# Design review: a nanobody against a Bacteroidota lipoprotein

The target is a lipoprotein from Bacteroidota, possibly one domain of it, and the binder is a nanobody.

Target sequence: MRKKHLLYTVALLLAFSSCHRSLEDRAARECKEYTERKCPTPDVNNTRMDSMVFEPSSRTIHYYHTLLGVADNEKAVTSKKAELRRALGEALKADPGTKGYKDAGFSFRYTYHSEKAPSKVLFDVTYTAKDYQR

Starting nanobody, the first template: QVQLAESGGGLVQPGGSLRLSCSASGGFDGYLFVGWYRQAPGKQRELVASIFQINGPLTNYADSVKGRFTISRDNVEKRVYLEMNNLKPEDTAVYYCNADNDDGDYWGQGTQVTVSS

All structures here are computed, and so is every verdict on binding: each rests on how a structure prediction model scored the interface, not on a measurement. Residues are numbered sequentially along each chain.

## 1. D29W, G30D, Q53N

The interface score for D29W, G30D and Q53N together is predicted to be better than the template's, so W29, D30 and N53 carry forward. In the binder's CDR1, D29 and G30 only graze V70, a target loop residue. Afterwards D30 rests firmly against V70, while W29 finds no lasting contact. In CDR2, N53 keeps the backbone H-bond that Q53 made to target N46. Binder Y37 loses its H-bond to target E83. These contacts don't clearly explain the gain, which belongs to the trio.

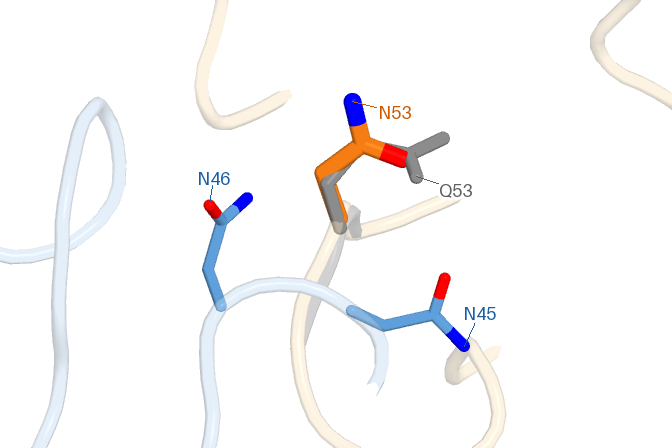
Close-up of Q53N near target N45 and N46, with the old side chain in gray, the new one in orange and the target in blue. Only one of the repeated predictions is pictured each time, with dashes for its possible hydrogen bonds; the text counts only contacts that most of the models share.

## 2. N53S, I54T, D100S

I'd call N53S, I54T and D100S together a clear loser, with predicted binding far worse than the template's. The template stays. In CDR2, S53 keeps the backbone H-bond to target N46, but T54 gives up I54's contacts with L67, A71 and L84, keeping only a backbone H-bond to N45. In CDR3, S100 loses D100's H-bond to helix residue S79. A likely contributor is the smaller, more polar T54 facing a greasy patch, though the variant doesn't isolate it.

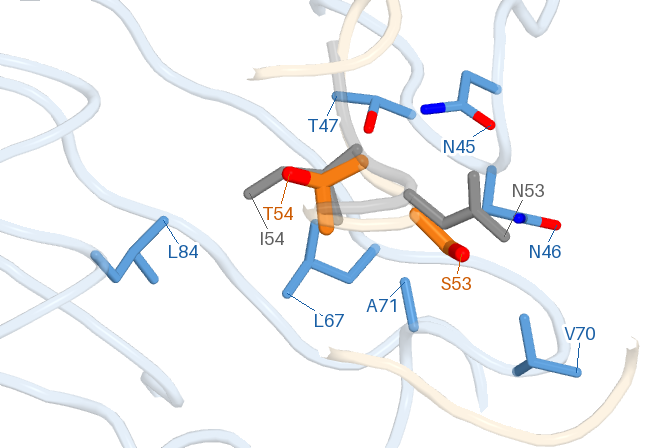
Close-up of I54T and N53S, with target residues including N45, N46, L67, A71 and L84.

## 3. I54V, G56P, L58V

What I54V, G56P and L58V do together, basically, is reduce predicted binding by a large margin, so none is kept. All three sit in CDR2. In the template, I54 fills the space by target L67, A71 and L84, G56 makes a backbone H-bond to N45, and L58 lies against helix residue L88. The model cannot settle on a reliable placement for the variant, so there are no new contacts to compare. Proline can't donate a backbone H-bond and stiffens the chain, which may matter here, but the three mutations are not separated.

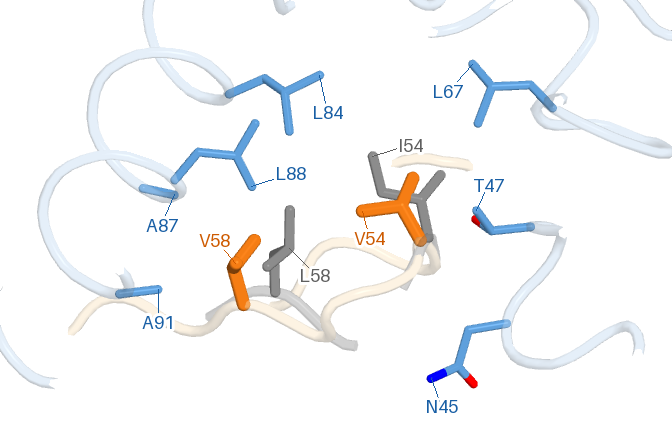
Close-up of I54V and L58V, with target residues including L67, L84, A87 and L88.

## 4. Y31F

The interface score for Y31F is predicted to be worse than the template's, and Y31 stays. This CDR1 residue makes only light contact with target V70, and F31 does the same. The mutation removes a single hydroxyl, and the listed contacts don't show why that should cost anything.

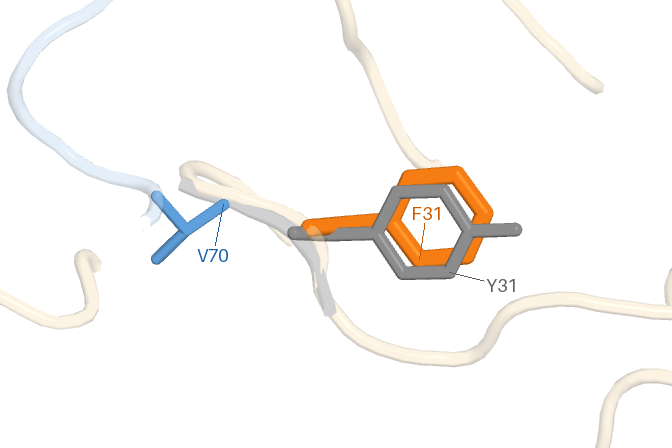
Close-up of Y31F beside target V70.

## 5. L58V

I'd call L58V on its own a loser, with predicted binding worse than the template's; L58 stays. L58, late in CDR2, lies against L88 on a target helix. V58 touches both A87 and L88, so the contact list doesn't shrink. Valine is smaller than leucine and may fill the space less well. The drop is plain rather than large, so L58V alone doesn't account for the full fall in trial 3.

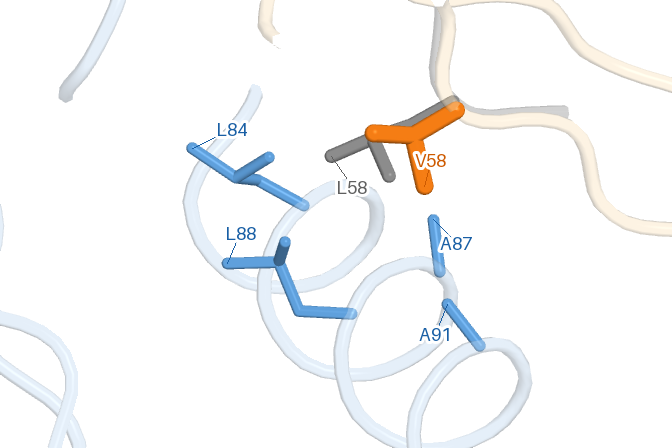
Close-up of L58V, with target L84, A87, L88 and A91.

## 6. Y31F, N101I

What Y31F and N101I do together, basically, is boost predicted binding, and F31 and I101 join the template. F31 brushes target N46 as well as V70. In CDR3, N101 had light contact with N73 and A76, while I101 has no lasting contact at all. Y31F alone was predicted to hurt on this same template, so N101I appears to turn the result around, at least alongside F31. The contacts don't show how.

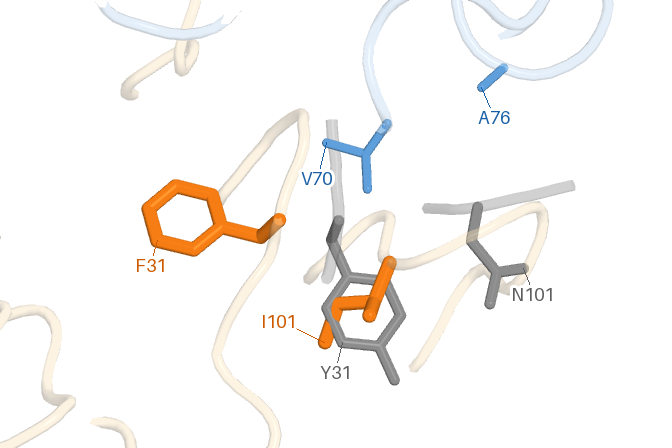
Close-up of Y31F and N101I, with target V70 and A76.

## 7. I54V

The interface score for I54V is predicted to be about equal to the template's, so I54 stays. V54 keeps its contact with strand residue L67 but loses A71 and L84, and its backbone now H-bonds with the backbone of target N45. Valine is shorter than isoleucine but just as nonpolar, which probably lets this greasy spot tolerate it.

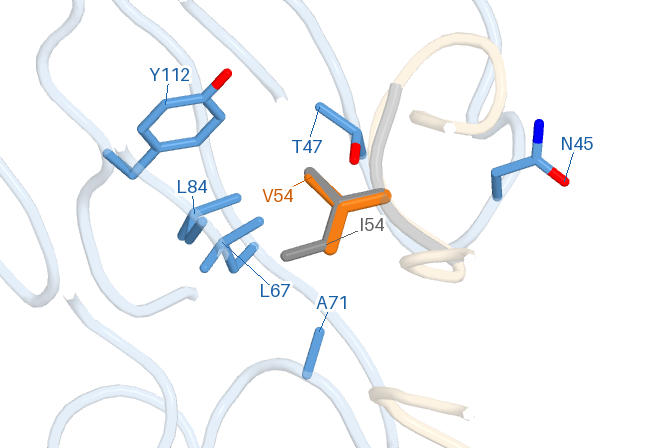
Close-up of I54V, with target residues including N45, L67, A71 and L84.

## 8. F52G, N55T

I'd call F52G with N55T a heavy loser in predicted binding, and the template stands. In CDR2, F52 covers helix residues K80, E83 and L84. N55 makes backbone H-bonds to N45 and T47, and its side chain H-bonds to Y112. The variant has no dependable modelled pose, so its contacts can't be read. Glycine has no side chain to replace the phenylalanine's cover, a likely part of the loss, but N55T may share the blame.

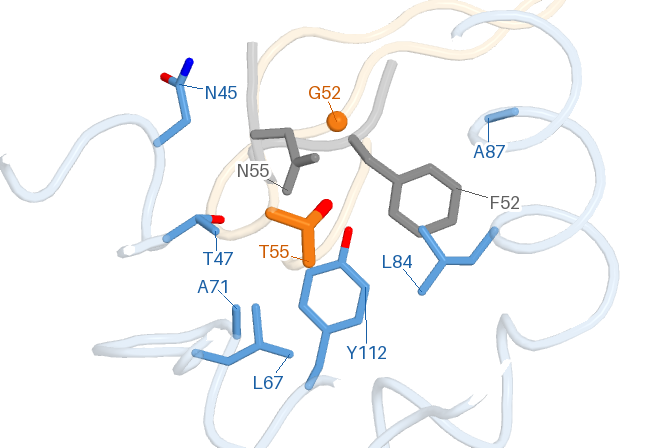
Close-up of N55T and F52G, the variant laid onto the earlier design's pose, with target residues including L84 and Y112.

## 9. F33M, N55H, D103K

What F33M, N55H and D103K do together, basically, is reduce predicted binding, so all three are dropped. In CDR1, M33 still touches K80 and E83. In CDR2, H55 keeps N55's H-bonds to N45, T47 and Y112 and adds contacts with T47 and H65. In CDR3, K103 loses D103's H-bond to target N73. That loss, along with the reversed charge, is a possible cause, though nothing here isolates it.

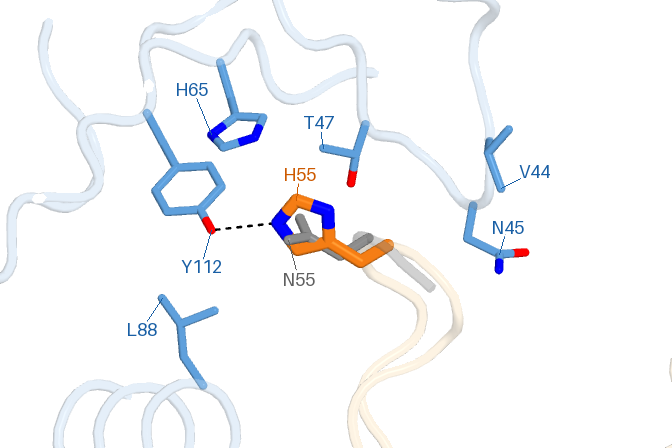
Close-up of N55H, with target residues including N45, T47, H65 and Y112.

## 10. F33Q, F52W, I54L

The interface score for F33Q, F52W and I54L together is predicted to be far worse than the template's, which stays. Q33 H-bonds to K80 but no longer reaches E83. W52 keeps all of F52's contacts: K80, E83 and L84. L54 holds L84 but loses L67 and A71. Poorer nonpolar cover around position 54 may contribute, but the three mutations can't be told apart.

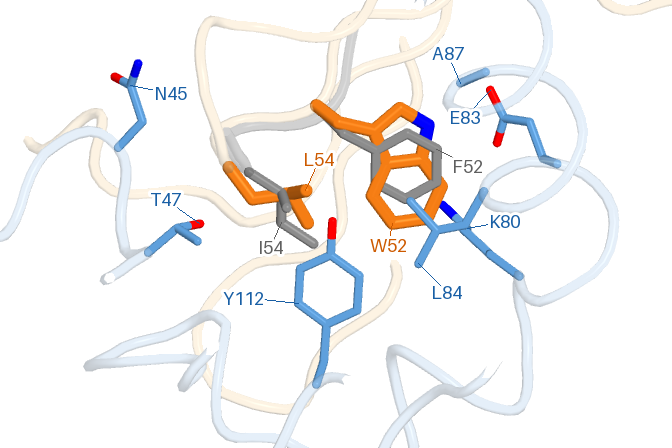
Close-up of I54L and F52W, with target residues including K80, E83, L84 and Y112.

## 11. F33I, P57D, D100K

I'd call F33I, P57D and D100K together neutral for predicted binding, and the template is unchanged. I33 keeps K80 but loses E83. D57, in CDR2, gains an H-bond to target N45. K100, in CDR3, gives up D100's H-bond to S79 and lies along A76 and K80 instead. N98 also loses its H-bond to K80. Gains and losses may offset one another; the trio doesn't show which matter.

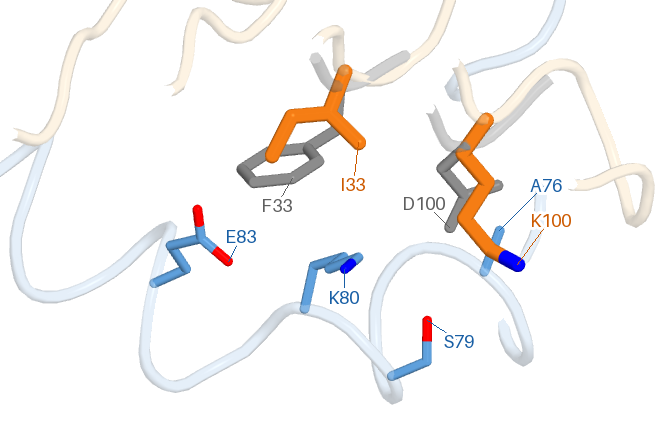
Close-up of D100K and F33I, with target A76, S79, K80 and E83.

## 12. F52K

What F52K does, basically, is reduce predicted binding by a large margin, so F52 stays. This mutation tests the position alone. F52 lies over target K80, E83 and L84; with K52, the model finds no trustworthy pose. Lysine loses the flat aromatic surface and brings a positive charge near K80, a likely reason for the drop.

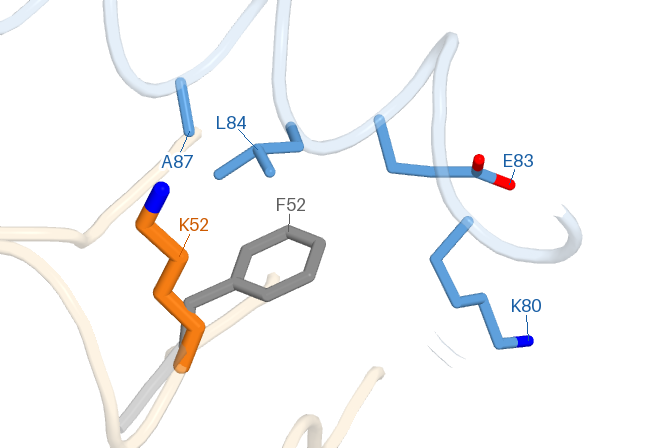
Close-up of F52K, the variant laid onto the earlier design's pose, with target K80, E83, L84 and A87.

## 13. I54H, P57V

The interface score for I54H with P57V is predicted to be far worse than the template's, and neither is kept. I54 sits among target L67, A71 and L84, while P57 lightly touches N45. The variant's placement is too uncertain to list contacts. Histidine is more polar than isoleucine and probably suits that nonpolar patch poorly, though P57V could also contribute.

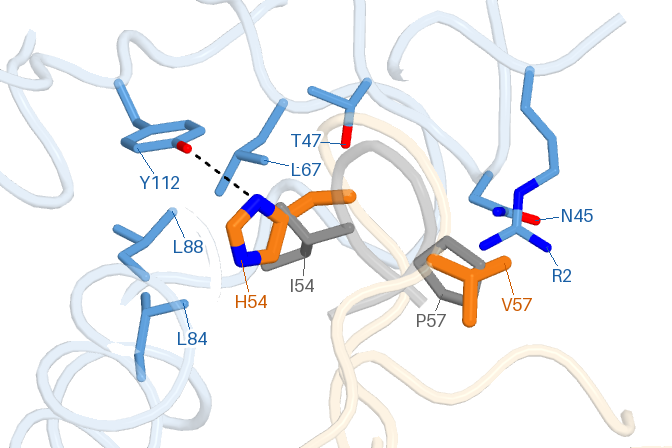
Close-up of I54H and P57V, with target residues including N45, L67, L84 and Y112.

## 14. D100G, D103N

I'd call D100G with D103N neutral for predicted binding; the template keeps both aspartates. G100 loses the H-bond to target S79 and touches nothing steadily. N103 keeps the H-bond to N73, so a negative charge isn't needed for that contact. The S79 bond appears to add little, unless N103 hides its loss.

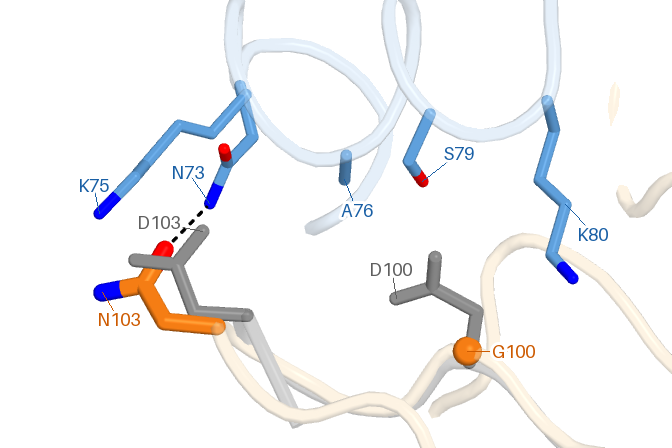
Close-up of D103N and D100G, with target residues including N73, A76, S79 and K80.

## 15. D100V

What D100V does, basically, is boost predicted binding, and V100 enters the template. D100 H-bonds to target S79; V100 drops that bond and lies against helix residues A76 and K80. Binder Y37 also gains an H-bond to K80. Nonpolar contact with A76 and the carbon chain of K80 probably outweighs the lost polar bond.

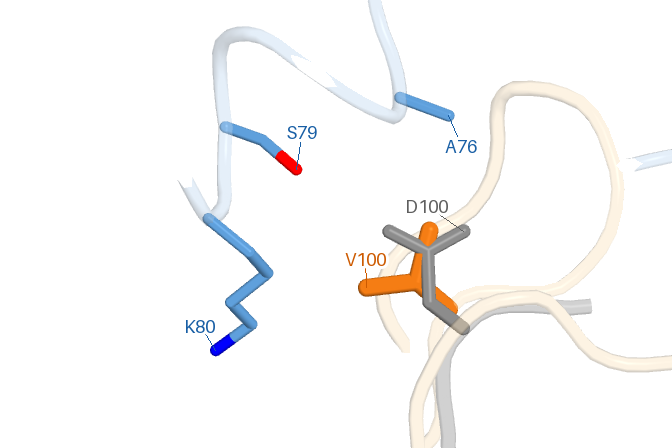
Close-up of D100V, with target A76, S79 and K80.

## 16. D105S

The interface score for D105S is predicted to be about equal to the template's, so D105 stays. D105, at the end of CDR3, only skims target K80, and S105 makes no lasting contact. With so little touching to begin with, there was probably little to lose, even though the charges are opposite.

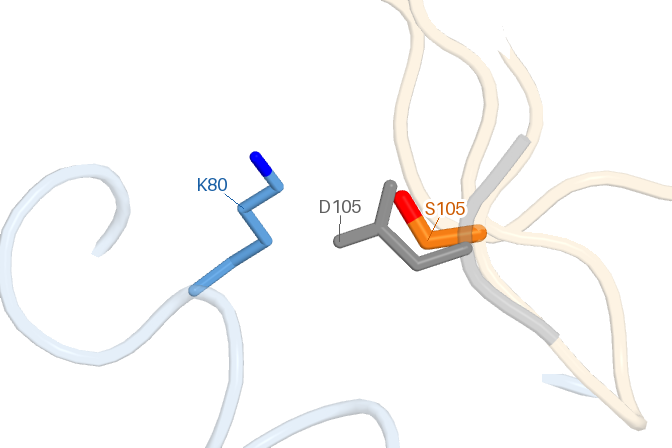
Close-up of D105S beside target K80.

## 17. I54W

I'd call I54W a serious loser, with predicted binding far worse than the template's; I54 stays. W54 touches L67, V77, L84 and Y112, but A71 drops out. Next to it, N55 loses its side-chain H-bond to Y112 and G56 its backbone H-bond to N45. Tryptophan's bulk probably disturbs these neighbors, so more contact at one residue doesn't mean a better interface.

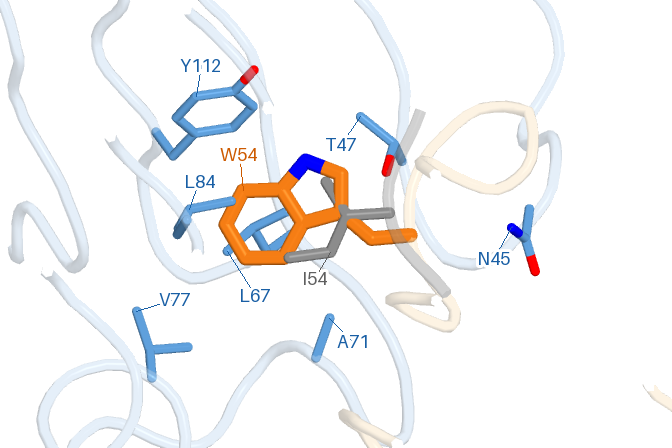
Close-up of I54W, with target residues including L67, V77, L84 and Y112.

## The final design

The best design is the template from trial 15. It carries D29W, G30D, Y31F, Q53N, D100V and N101I, and is predicted to bind far better than the starting nanobody.

Final sequence: QVQLAESGGGLVQPGGSLRLSCSASGGFWDFLFVGWYRQAPGKQRELVASIFNINGPLTNYADSVKGRFTISRDNVEKRVYLEMNNLKPEDTAVYYCNAVIDDGDYWGQGTQVTVSS

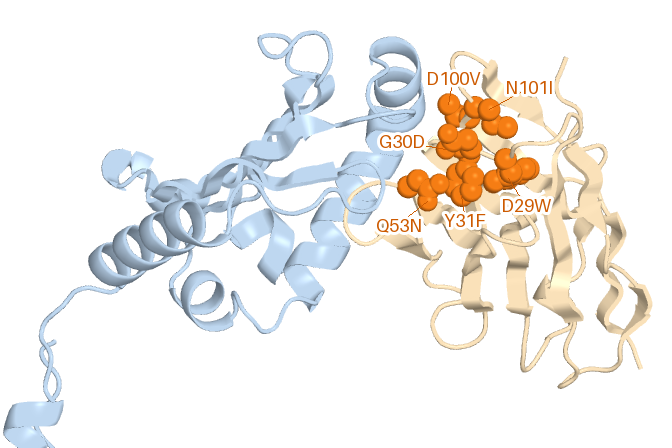
The whole final complex, target in pale blue and binder in pale orange, with side chains that differ from the start as orange spheres.

## What this target wants from a binder

The predictions favor a nonpolar CDR2 set against the target's helix and strands. Position 54 wants a mid-sized aliphatic side chain for L67, A71 and L84: isoleucine is best supported, valine alone is neutral, and tryptophan alone is far worse. Threonine, histidine and leucine appear only in losing combinations. Position 52 favors phenylalanine over K80, E83 and L84. Avoid lysine there; glycine and tryptophan also lost, but in company. Leucine at 58 is predicted to beat valine.

Keep N55, which bonds to N45, T47 and Y112, and G56, which bonds to N45; their replacements were tested only in losing groups. F33 is a sensible default, though no change there was isolated.

In CDR3, position 100 favors valine against A76 and K80. An H-bond to S79 seems dispensable. At 103, asparagine looks tolerable and lysine doubtful, both from combinations. D105 matters little. Treat F31 and I101 as a pair, since F31 alone was predicted to hurt.